A binder for this site had to cover a greasy patch ringed by charges. The target, a DUF6908 domain-containing protein from an unclassified Flavobacterium, presented a helix with exposed leucine and phenylalanine side chains, flanked by both acidic and basic residues. The binder was a nanobody, numbered here sequentially along its chain. Every structure and binding outcome below was computed, and none came from an experiment.

Target sequence: METLNTKSRTIFCALIERMGTLDYLKFTNEPMMPLVIEYLNLTISTRFGKGKLYSLCHYFKQNGDQMQDPEMCFIVVDNRTEANSDIDLVSIIPYMFQQALGGIYQESIRFENFKIAEINEKIQRDHTLFADFWLRNIFESGYLDEKM

Starting nanobody: QVQLVESGGGLVQAGGSLRLSCAASGRTESIHMAGWFRQAQGKEREFVATISFSISITYYTNSVKGRFTISRDDATNTVYLQMNSLKPEDTAIYYCAAVAVDEDDSDSVNNPDDYWGQGTQVTVSS

The predicted pose of the binder on its target:
């Protein structure tokens, strides 16, 4: 079960920080697609601690409907405290990928009774590699910039 | 080690088409993802398209959706970018990039290697 690299974890934590107390935040960066982060209101137990589930999604519009391109879901285990804010205490584990235009839906981790039940290690690794690329692209495209 | 060589750039009229190729050599079995970036004169390099090798996912920047198609030929270890309906704002140096991972080395999985080609010029005249 692979976690995002340090740069990706830093970027994802910055997205969560922008949410503050909200469960949903939309970032706009015209002409790029909007980006949405959402806390899914679920907590699961992992061997690294309790994880909160989040969705990260780029949307495009088709006939007025918003379509995923892509959406990924993540387990976020944040063991940081006020006394220790080291990013190495954060694990971010992708577990789902979907893309509406291709009809693609992939789950790399299956949950049962709020615990990890099954892991497809090869798919989960590939989700992790894509998410590392995607988060770098989100950052470099300026979604976290204050210019808007 | 992986080497990437781009080809297929050139001068084309607006509305025209070009096909870029990126031939990979060396330890090509370690490549998990490949893609295209571009850099216009005086601008920062920007993402264009990527393809994941093992899970067959493609992803495009918004400005090229519907016009550009990324594809891969497994037999020749070559990644293509088919560029249709070209516009003058597509003028840039186009770079092929790849992400490689040694699956038996956990450090390589956590810190994948990025490889870049030398670039190929695409010029779209009005």
């Amino acid at each position: 079960m692979e976690t995002l690299n340090t740069k990706s974890r830093t970027i994802f934590c910055a997205l969560i920080e922008r949410m503050g107390t909200l469960d949903y935040l939309k970032f706009t960066n015209e002409p790029m697609m909007p980006l949405v982060i959402e806390y899914l209101n679920l907590t699961i137990s992992t061997r690294f601690g309790k994880g909160k589930l989040y969705s990260l999604c780029h949307y495009f519009k088709q006939n007025g409907d918003q379509m995923q391109d892509p959406e990924m879901c993540f387990i976020v285990v944040d063991n940081r405290t006020e006394a220790n804010s080291d990013i190495d205490l954060v694990s971010i584990i992708p577990y789902m990928f979907q893309q509406a235009l291709g009809g693609i839906y992939q789950e790399s981790i299956r949950f049962e009774n709020f615990k990890i039940a099954e892991i497809n290690e090869k798919i989960q690794r590939d989700h992790t590699l894509f998410a590392d690329f995607w988060l770098r692209n989100i950052f470099e495209s300026g979604y976290l910039d204050e210019k808007m | 080690q992986v080497q990437l060589v781009e080809s297929g750039g050139g001068l084309v009229q607006a509305g025209g088409s070009l096909r870029l190729s990126c031939a990979a050599s060396g330890r090509t079995e370690s490549i998990h993802m490949a893609g295209w970036f571009r850099q216009a004169q005086g601008k920062e390099r920007e993402f264009v398209a990527t393809i994941s090798f093992s899970i067959s996912i493609t992803y495009y920047t918004n400005s090229v959706k519907g016009r550009f198609t990324i594809s891969r030929d497994d037999a020749t270890n070559t990644v293509y970018l088919q560029m249709n309906s070209l516009k003058p704002e597509d003028t840039a140096i186009y770079y092929c990039a790849a992400v490689a991972v040694d699956e038996d080395d956990s450090d390589s999985v956590n810190n994948p290697d990025d490889y870049w080609g030398q670039g190929t010029q695409v010029t779209v005249s009005s």

The first design combined T50F in CDR2 with E103Q in CDR3. Thr50 had rested against the target's Phe133, and Glu103 had formed a salt bridge with its Arg125. Predicted affinity was lower than for the starting nanobody, which remained the running best. No reliable pose emerged. A phenyl ring may have crowded the patch, but the two replacements were not separated.

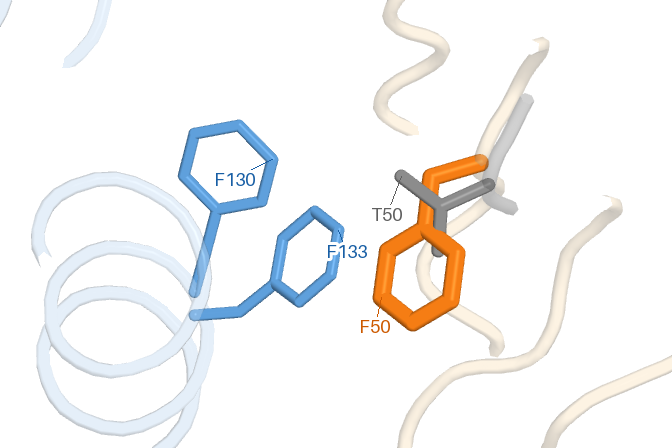
T50F near the target's Phe130 and Phe133, with the old side chain in gray, the new one in orange and target residues in blue. The close-ups each come from a single predicted structure, whose polar contacts are dashed; some don't hold up in repeat predictions, and the text doesn't count them.

Next came I55T and T58P, both in CDR2. Ile55 had leaned on the target's Asp126, while the backbone of Thr58 hydrogen-bonded to its Gln99. The pair was predicted to be harmful, and the pose became uncertain. Proline lacks an amide hydrogen and restricts the backbone, which could have disturbed that bond.

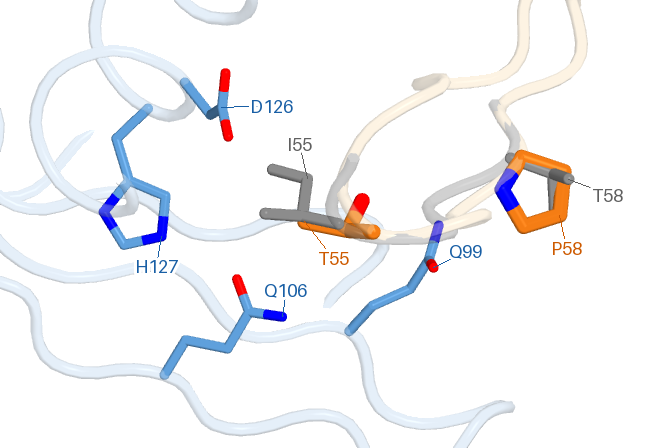
I55T and T58P laid onto the earlier pose, near the target's Gln99 and Asp126.

M33K and I55K put lysines in place of CDR1's Met33, which lay against the target's Leu129, Phe130 and Phe133, and Ile55, beside its Asp126. By the model, this design was much less likely to bind. It had no dependable pose. Burying a charge in the greasy patch was plausibly costly, although either lysine could have been responsible.

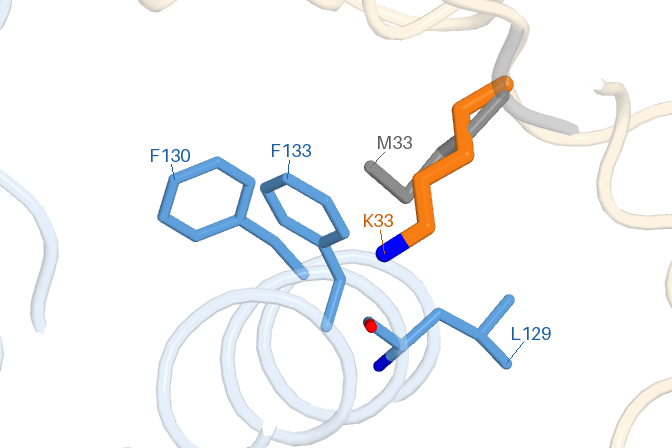
M33K laid onto the earlier pose, by the target's Leu129, Phe130 and Phe133.

I55T was then tried alone, again altering the side chain against the target's Asp126. Predicted affinity fell sharply. The model could not place the nanobody with confidence, leaving no contacts to explain why this modest replacement cost so much.

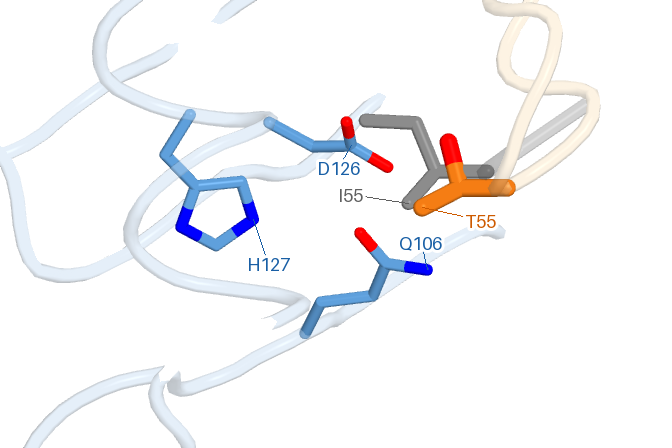
I55T near the target's Gln106, Asp126 and His127.

Another design paired I57E in CDR2 with N110K in CDR3. Ile57 had packed against the target's Phe97, whereas Asn110 only grazed its Asn5. Together they were predicted to be very harmful. No firm pose was found, perhaps because a carboxylate made a poor partner for an aromatic face.

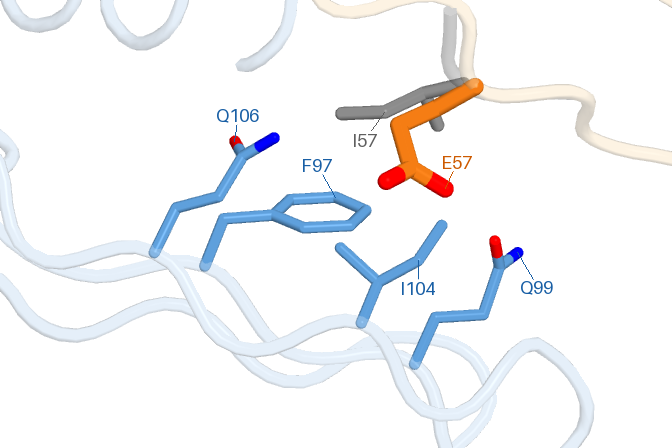
I57E laid onto the earlier pose, near the target's Phe97 and Gln99.

E103A removed the acid that paired with the target's Arg125. The replacement was predicted to be harmless but no improvement, and was not kept. Ala103 made no lasting contact, and the binder's Met33 left the target's Leu129. The salt bridge apparently contributed little, as is common for pairs exposed to water.

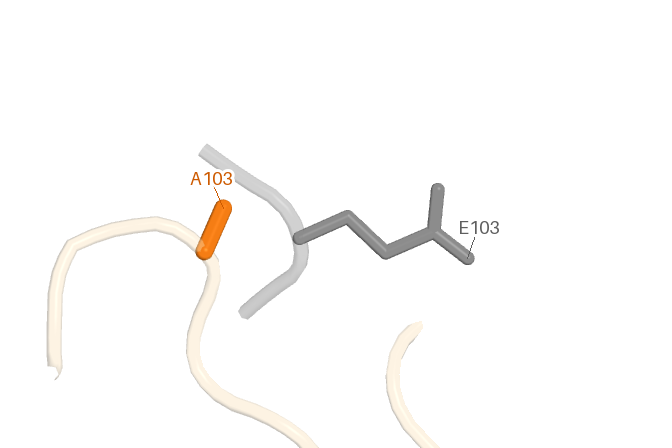
E103A, with the old binder laid onto the new pose and no target residue close enough to draw.

I57W set a much larger side chain where isoleucine had met the target's Phe97. The model judged binding far less likely and offered no trustworthy pose. Tryptophan is also hydrophobic, so the trouble was probably its size or shape.

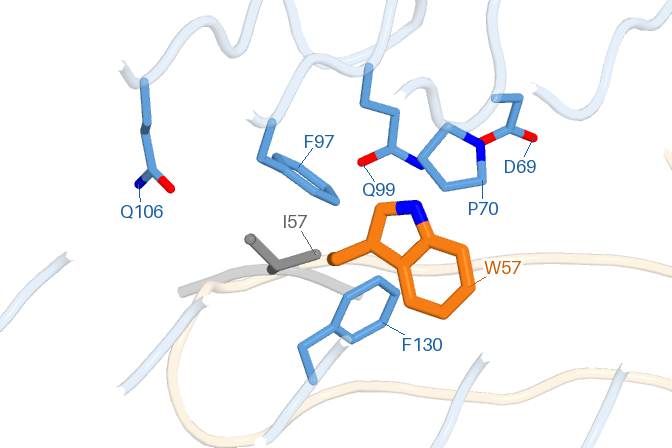
I57W among the target's Pro70, Phe97, Gln99 and Phe130.

H32R and N110R followed. His32, in CDR1, had hydrogen-bonded to the target's Asp126 and touched its Leu129, while Asn110 brushed its Asn5. Predicted affinity was higher, and this design became the running best. Arg32 formed a salt bridge with Asp126 and still lay against Leu129, Arg110 remained peripheral, and Glu103 lost its bridge. The new charge pair may have helped, but neither arginine was added alone.

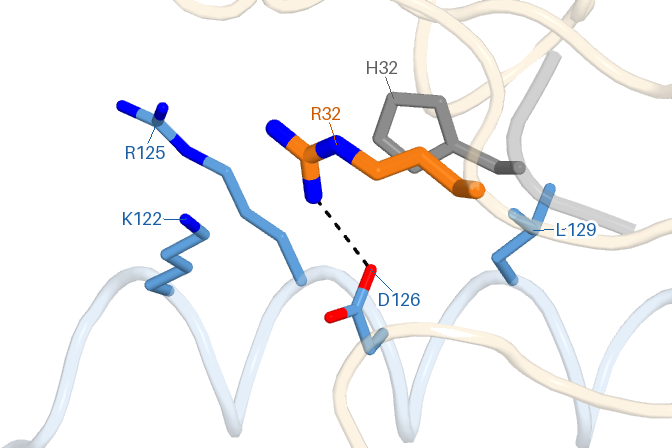
H32R near the target's Arg125, Asp126 and Leu129.

D113F replaced a CDR3 aspartate that had no steady contact with the target. It was predicted to be helpful and joined the running best. Phe113 settled against the target's Phe133, as did the neighboring Pro112. The binder's Val101 gained contact with the target's Arg125, while its Val109 and Asn62 lost contacts. Trading an idle charge for a ring probably covered more of the greasy patch.

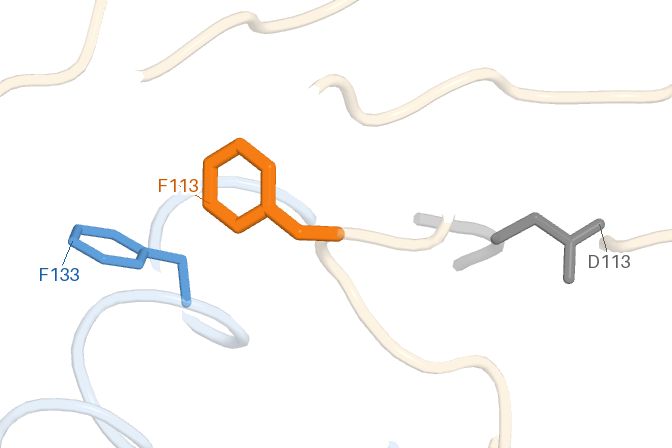
D113F beside the target's Phe133, with the old binder laid onto the new pose.

I57E was then made by itself on this running best, where Ile57 touched the target's Phe97 and Phe130. Predicted affinity was far lower, with no convincing pose. Taken with the tryptophan result, this suggested that the position needed a compact, nonpolar side chain.

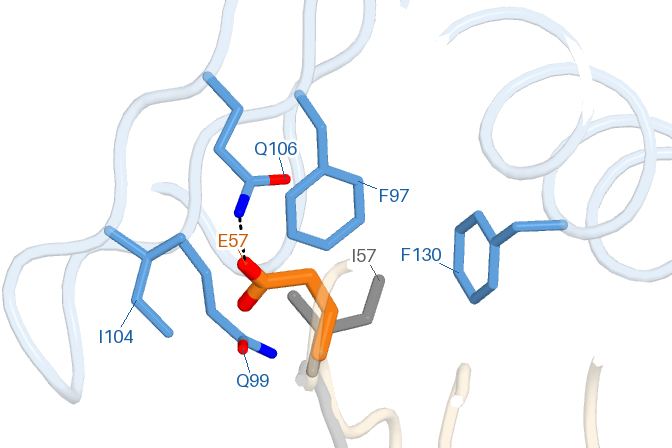
I57E near the target's Phe97, Gln99 and Phe130.

The next design carried I55L and Y59R in CDR2. Ile55 had touched the target's Ile123 and Asp126, with a backbone hydrogen bond to its Gln106. Tyr59 had nestled among the target's Asp69, Pro70, Phe130, Phe133 and Trp134. The combination was predicted to be severely harmful, and its pose was unresolved. Arginine may have suited that largely nonpolar hollow poorly, though the leucine could also have contributed.

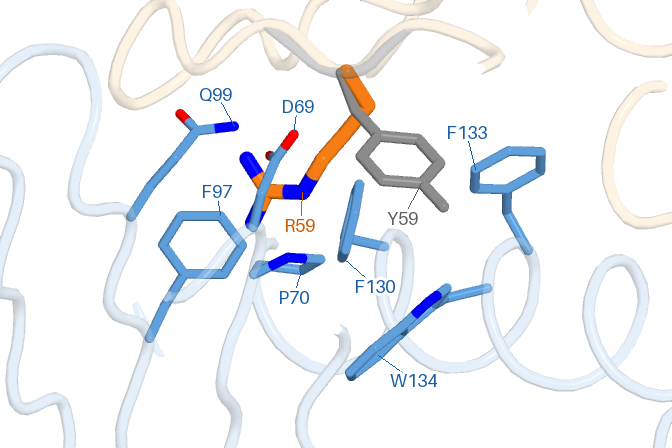
Y59R laid onto the earlier pose, among the target's Pro70, Phe130, Phe133 and Trp134.

Y59E and F113I replaced the tyrosine in that hollow and the phenylalanine on the target's Phe133. Binding became much less likely, by the model, and no reliable pose remained. Designs with either charge at position 59 had now fared badly, hinting that the ring mattered, although each carried another replacement.

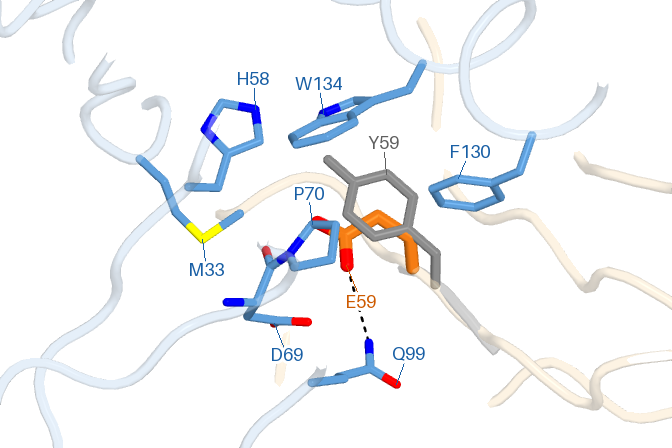
Y59E near the target's His58, Asp69, Phe130 and Trp134.

S54F was combined with I57E. Ser54, in CDR2, had hydrogen-bonded to the target's Asp126, and Ile57 had lain on its Phe97 and Phe130. Predicted affinity dropped steeply, and the pose was uncertain. Since I57E alone had done likewise, this said little about Phe54.

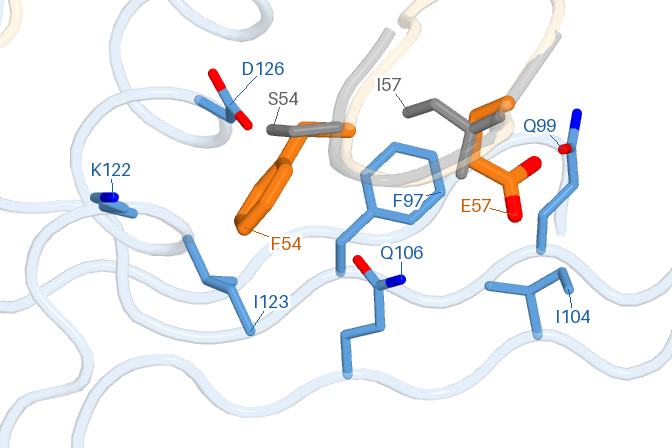
S54F and I57E near the target's Phe97, Lys122 and Asp126.

R32M and S108W changed the arginine bridging to the target's Asp126 and a CDR3 serine that skimmed its Asn5 and Thr6. They were predicted to be strongly harmful. Met32 still touched the target's Leu129 but could not form the bridge, and Trp108 only grazed its Glu2 and Arg125. The binder's Met33 and Val101 also lost contacts, so the interface may have loosened more widely.

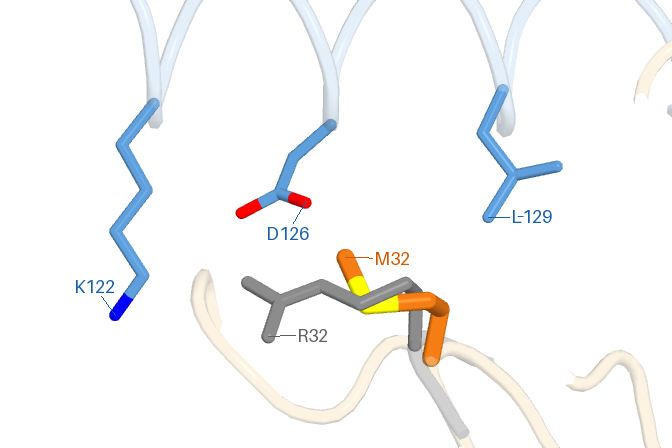
R32M near the target's Lys122, Asp126 and Leu129.

I55R came with V109T. Ile55 had sat against the target's Ile123 and Asp126, and Val109, in CDR3, had lightly touched its Asn5 and Thr6. By the model, the design was far less likely to bind. Arg55 merely brushed the target's Gln106, and Thr109 made no stable contact. The binder's Arg32 lost its bridge and lay near the target's like-charged Arg125. The long Arg55 side chain perhaps did not fit.

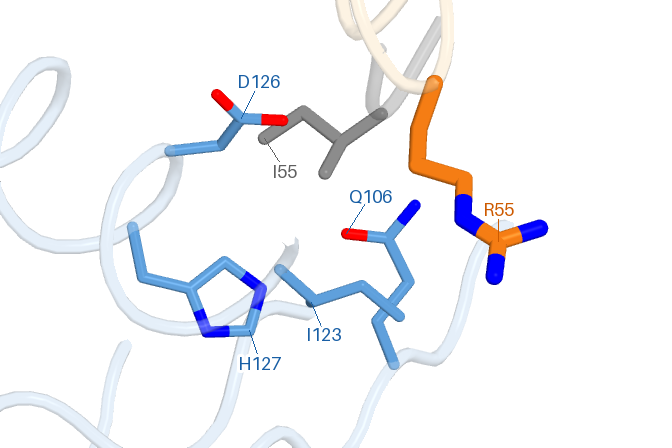
I55R near the target's Gln106, Ile123 and Asp126.

I55S and S56D replaced that same isoleucine and its neighbor, which scarcely reached the target's Ile104. Predicted affinity rose, and both entered the running best. Ser55 kept the contacts with the target's Gln106 and Ile123 and added side-chain and backbone hydrogen bonds to its Asp126. Asp56 had no steady partner. The binder's Ser52 now touched Asp126, Ser54 bonded to it through the backbone instead, Arg32 lost its bridge, and Met33 left the target's Phe133. A small, unbranched side chain may have let the loop settle where threonine could not, but Asp56 might share the credit.

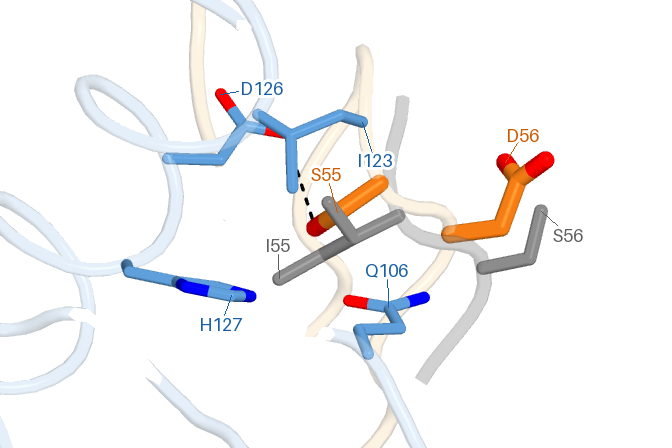
I55S and S56D near the target's Gln106, Ile123 and Asp126.

S52T and S54D altered the same loop. Ser52 had rested on the target's Asp126, while Ser54 touched its Lys122 and bonded to Asp126 through the backbone. The pair was predicted to be helpful and was kept. Both positions retained those contacts, and Asp54 added a salt bridge to the target's Arg125, which may have outweighed its closeness to the like-charged Asp126. The binder's Met33 regained the target's Leu129 and Thr50 reached its Phe130, while Pro112 left its Phe133. Neither replacement was tested alone.

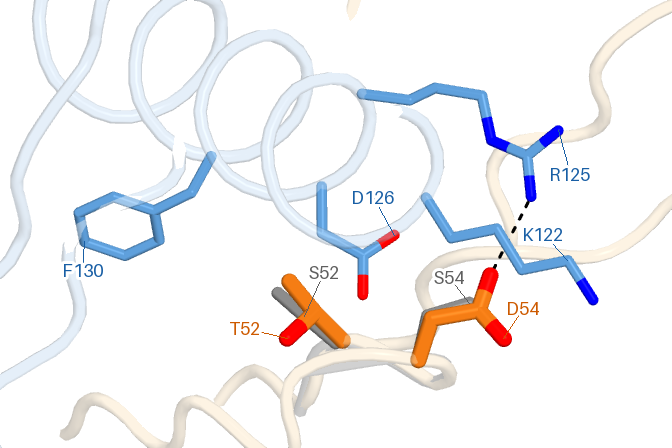
S52T and S54D near the target's Lys122, Arg125 and Asp126.

That design was the best overall, with a confidently modelled interface and far higher predicted affinity than the start. It carried H32R, S52T, S54D, I55S, S56D, N110R and D113F.

Final nanobody: QVQLVESGGGLVQAGGSLRLSCAASGRTESIRMAGWFRQAQGKEREFVATITFDSDITYYTNSVKGRFTISRDDATNTVYLQMNSLKPEDTAIYYCAAVAVDEDDSDSVRNPFDYWGQGTQVTVSS

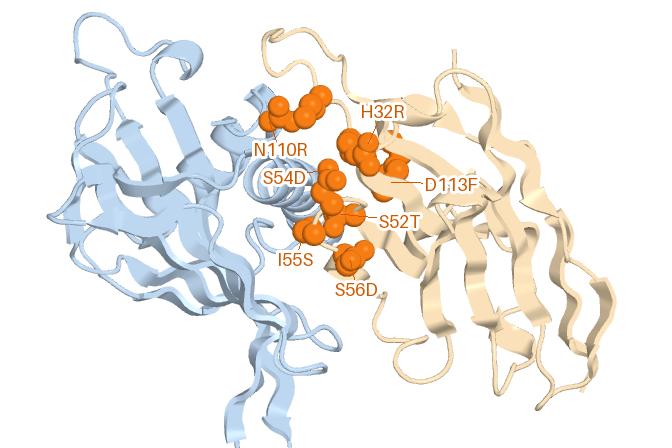
The final complex, with the target in pale blue, the binder in pale orange and side chains that differ from the start as orange spheres.

For this target, the predictions favored nonpolar cover over its Phe97, Leu129, Phe130 and Phe133. On the binder, that meant a compact hydrophobe at 57, aromatic rings at 59 and 113, and Met33, Phe47, Thr50 and Val101 around them. The clearest evidence concerned Ile57 and Phe113, whose positions were tested singly.

At the polar rim, the predictions favored short side chains, with Thr52, Asp54 and Ser55 gathered around the target's Asp126 and Asp54 paired with its Arg125. The binder's Thr58 backbone held the target's Gln99, and its Lys65 paired with the target's Asp69. Arg32 and Arg110 were favored as a pair, although Arg32 ended without its bridge and Arg110 eventually reached the target's Thr3, Asn5 and Leu129. The acid at 103 seemed dispensable.

The predictions argued against glutamate or tryptophan at 57 and threonine at 55. Less certainly, because those replacements came in pairs, they also disfavored charges at 33 or 59, long basic side chains at 55, a ring at 50 and proline at 58.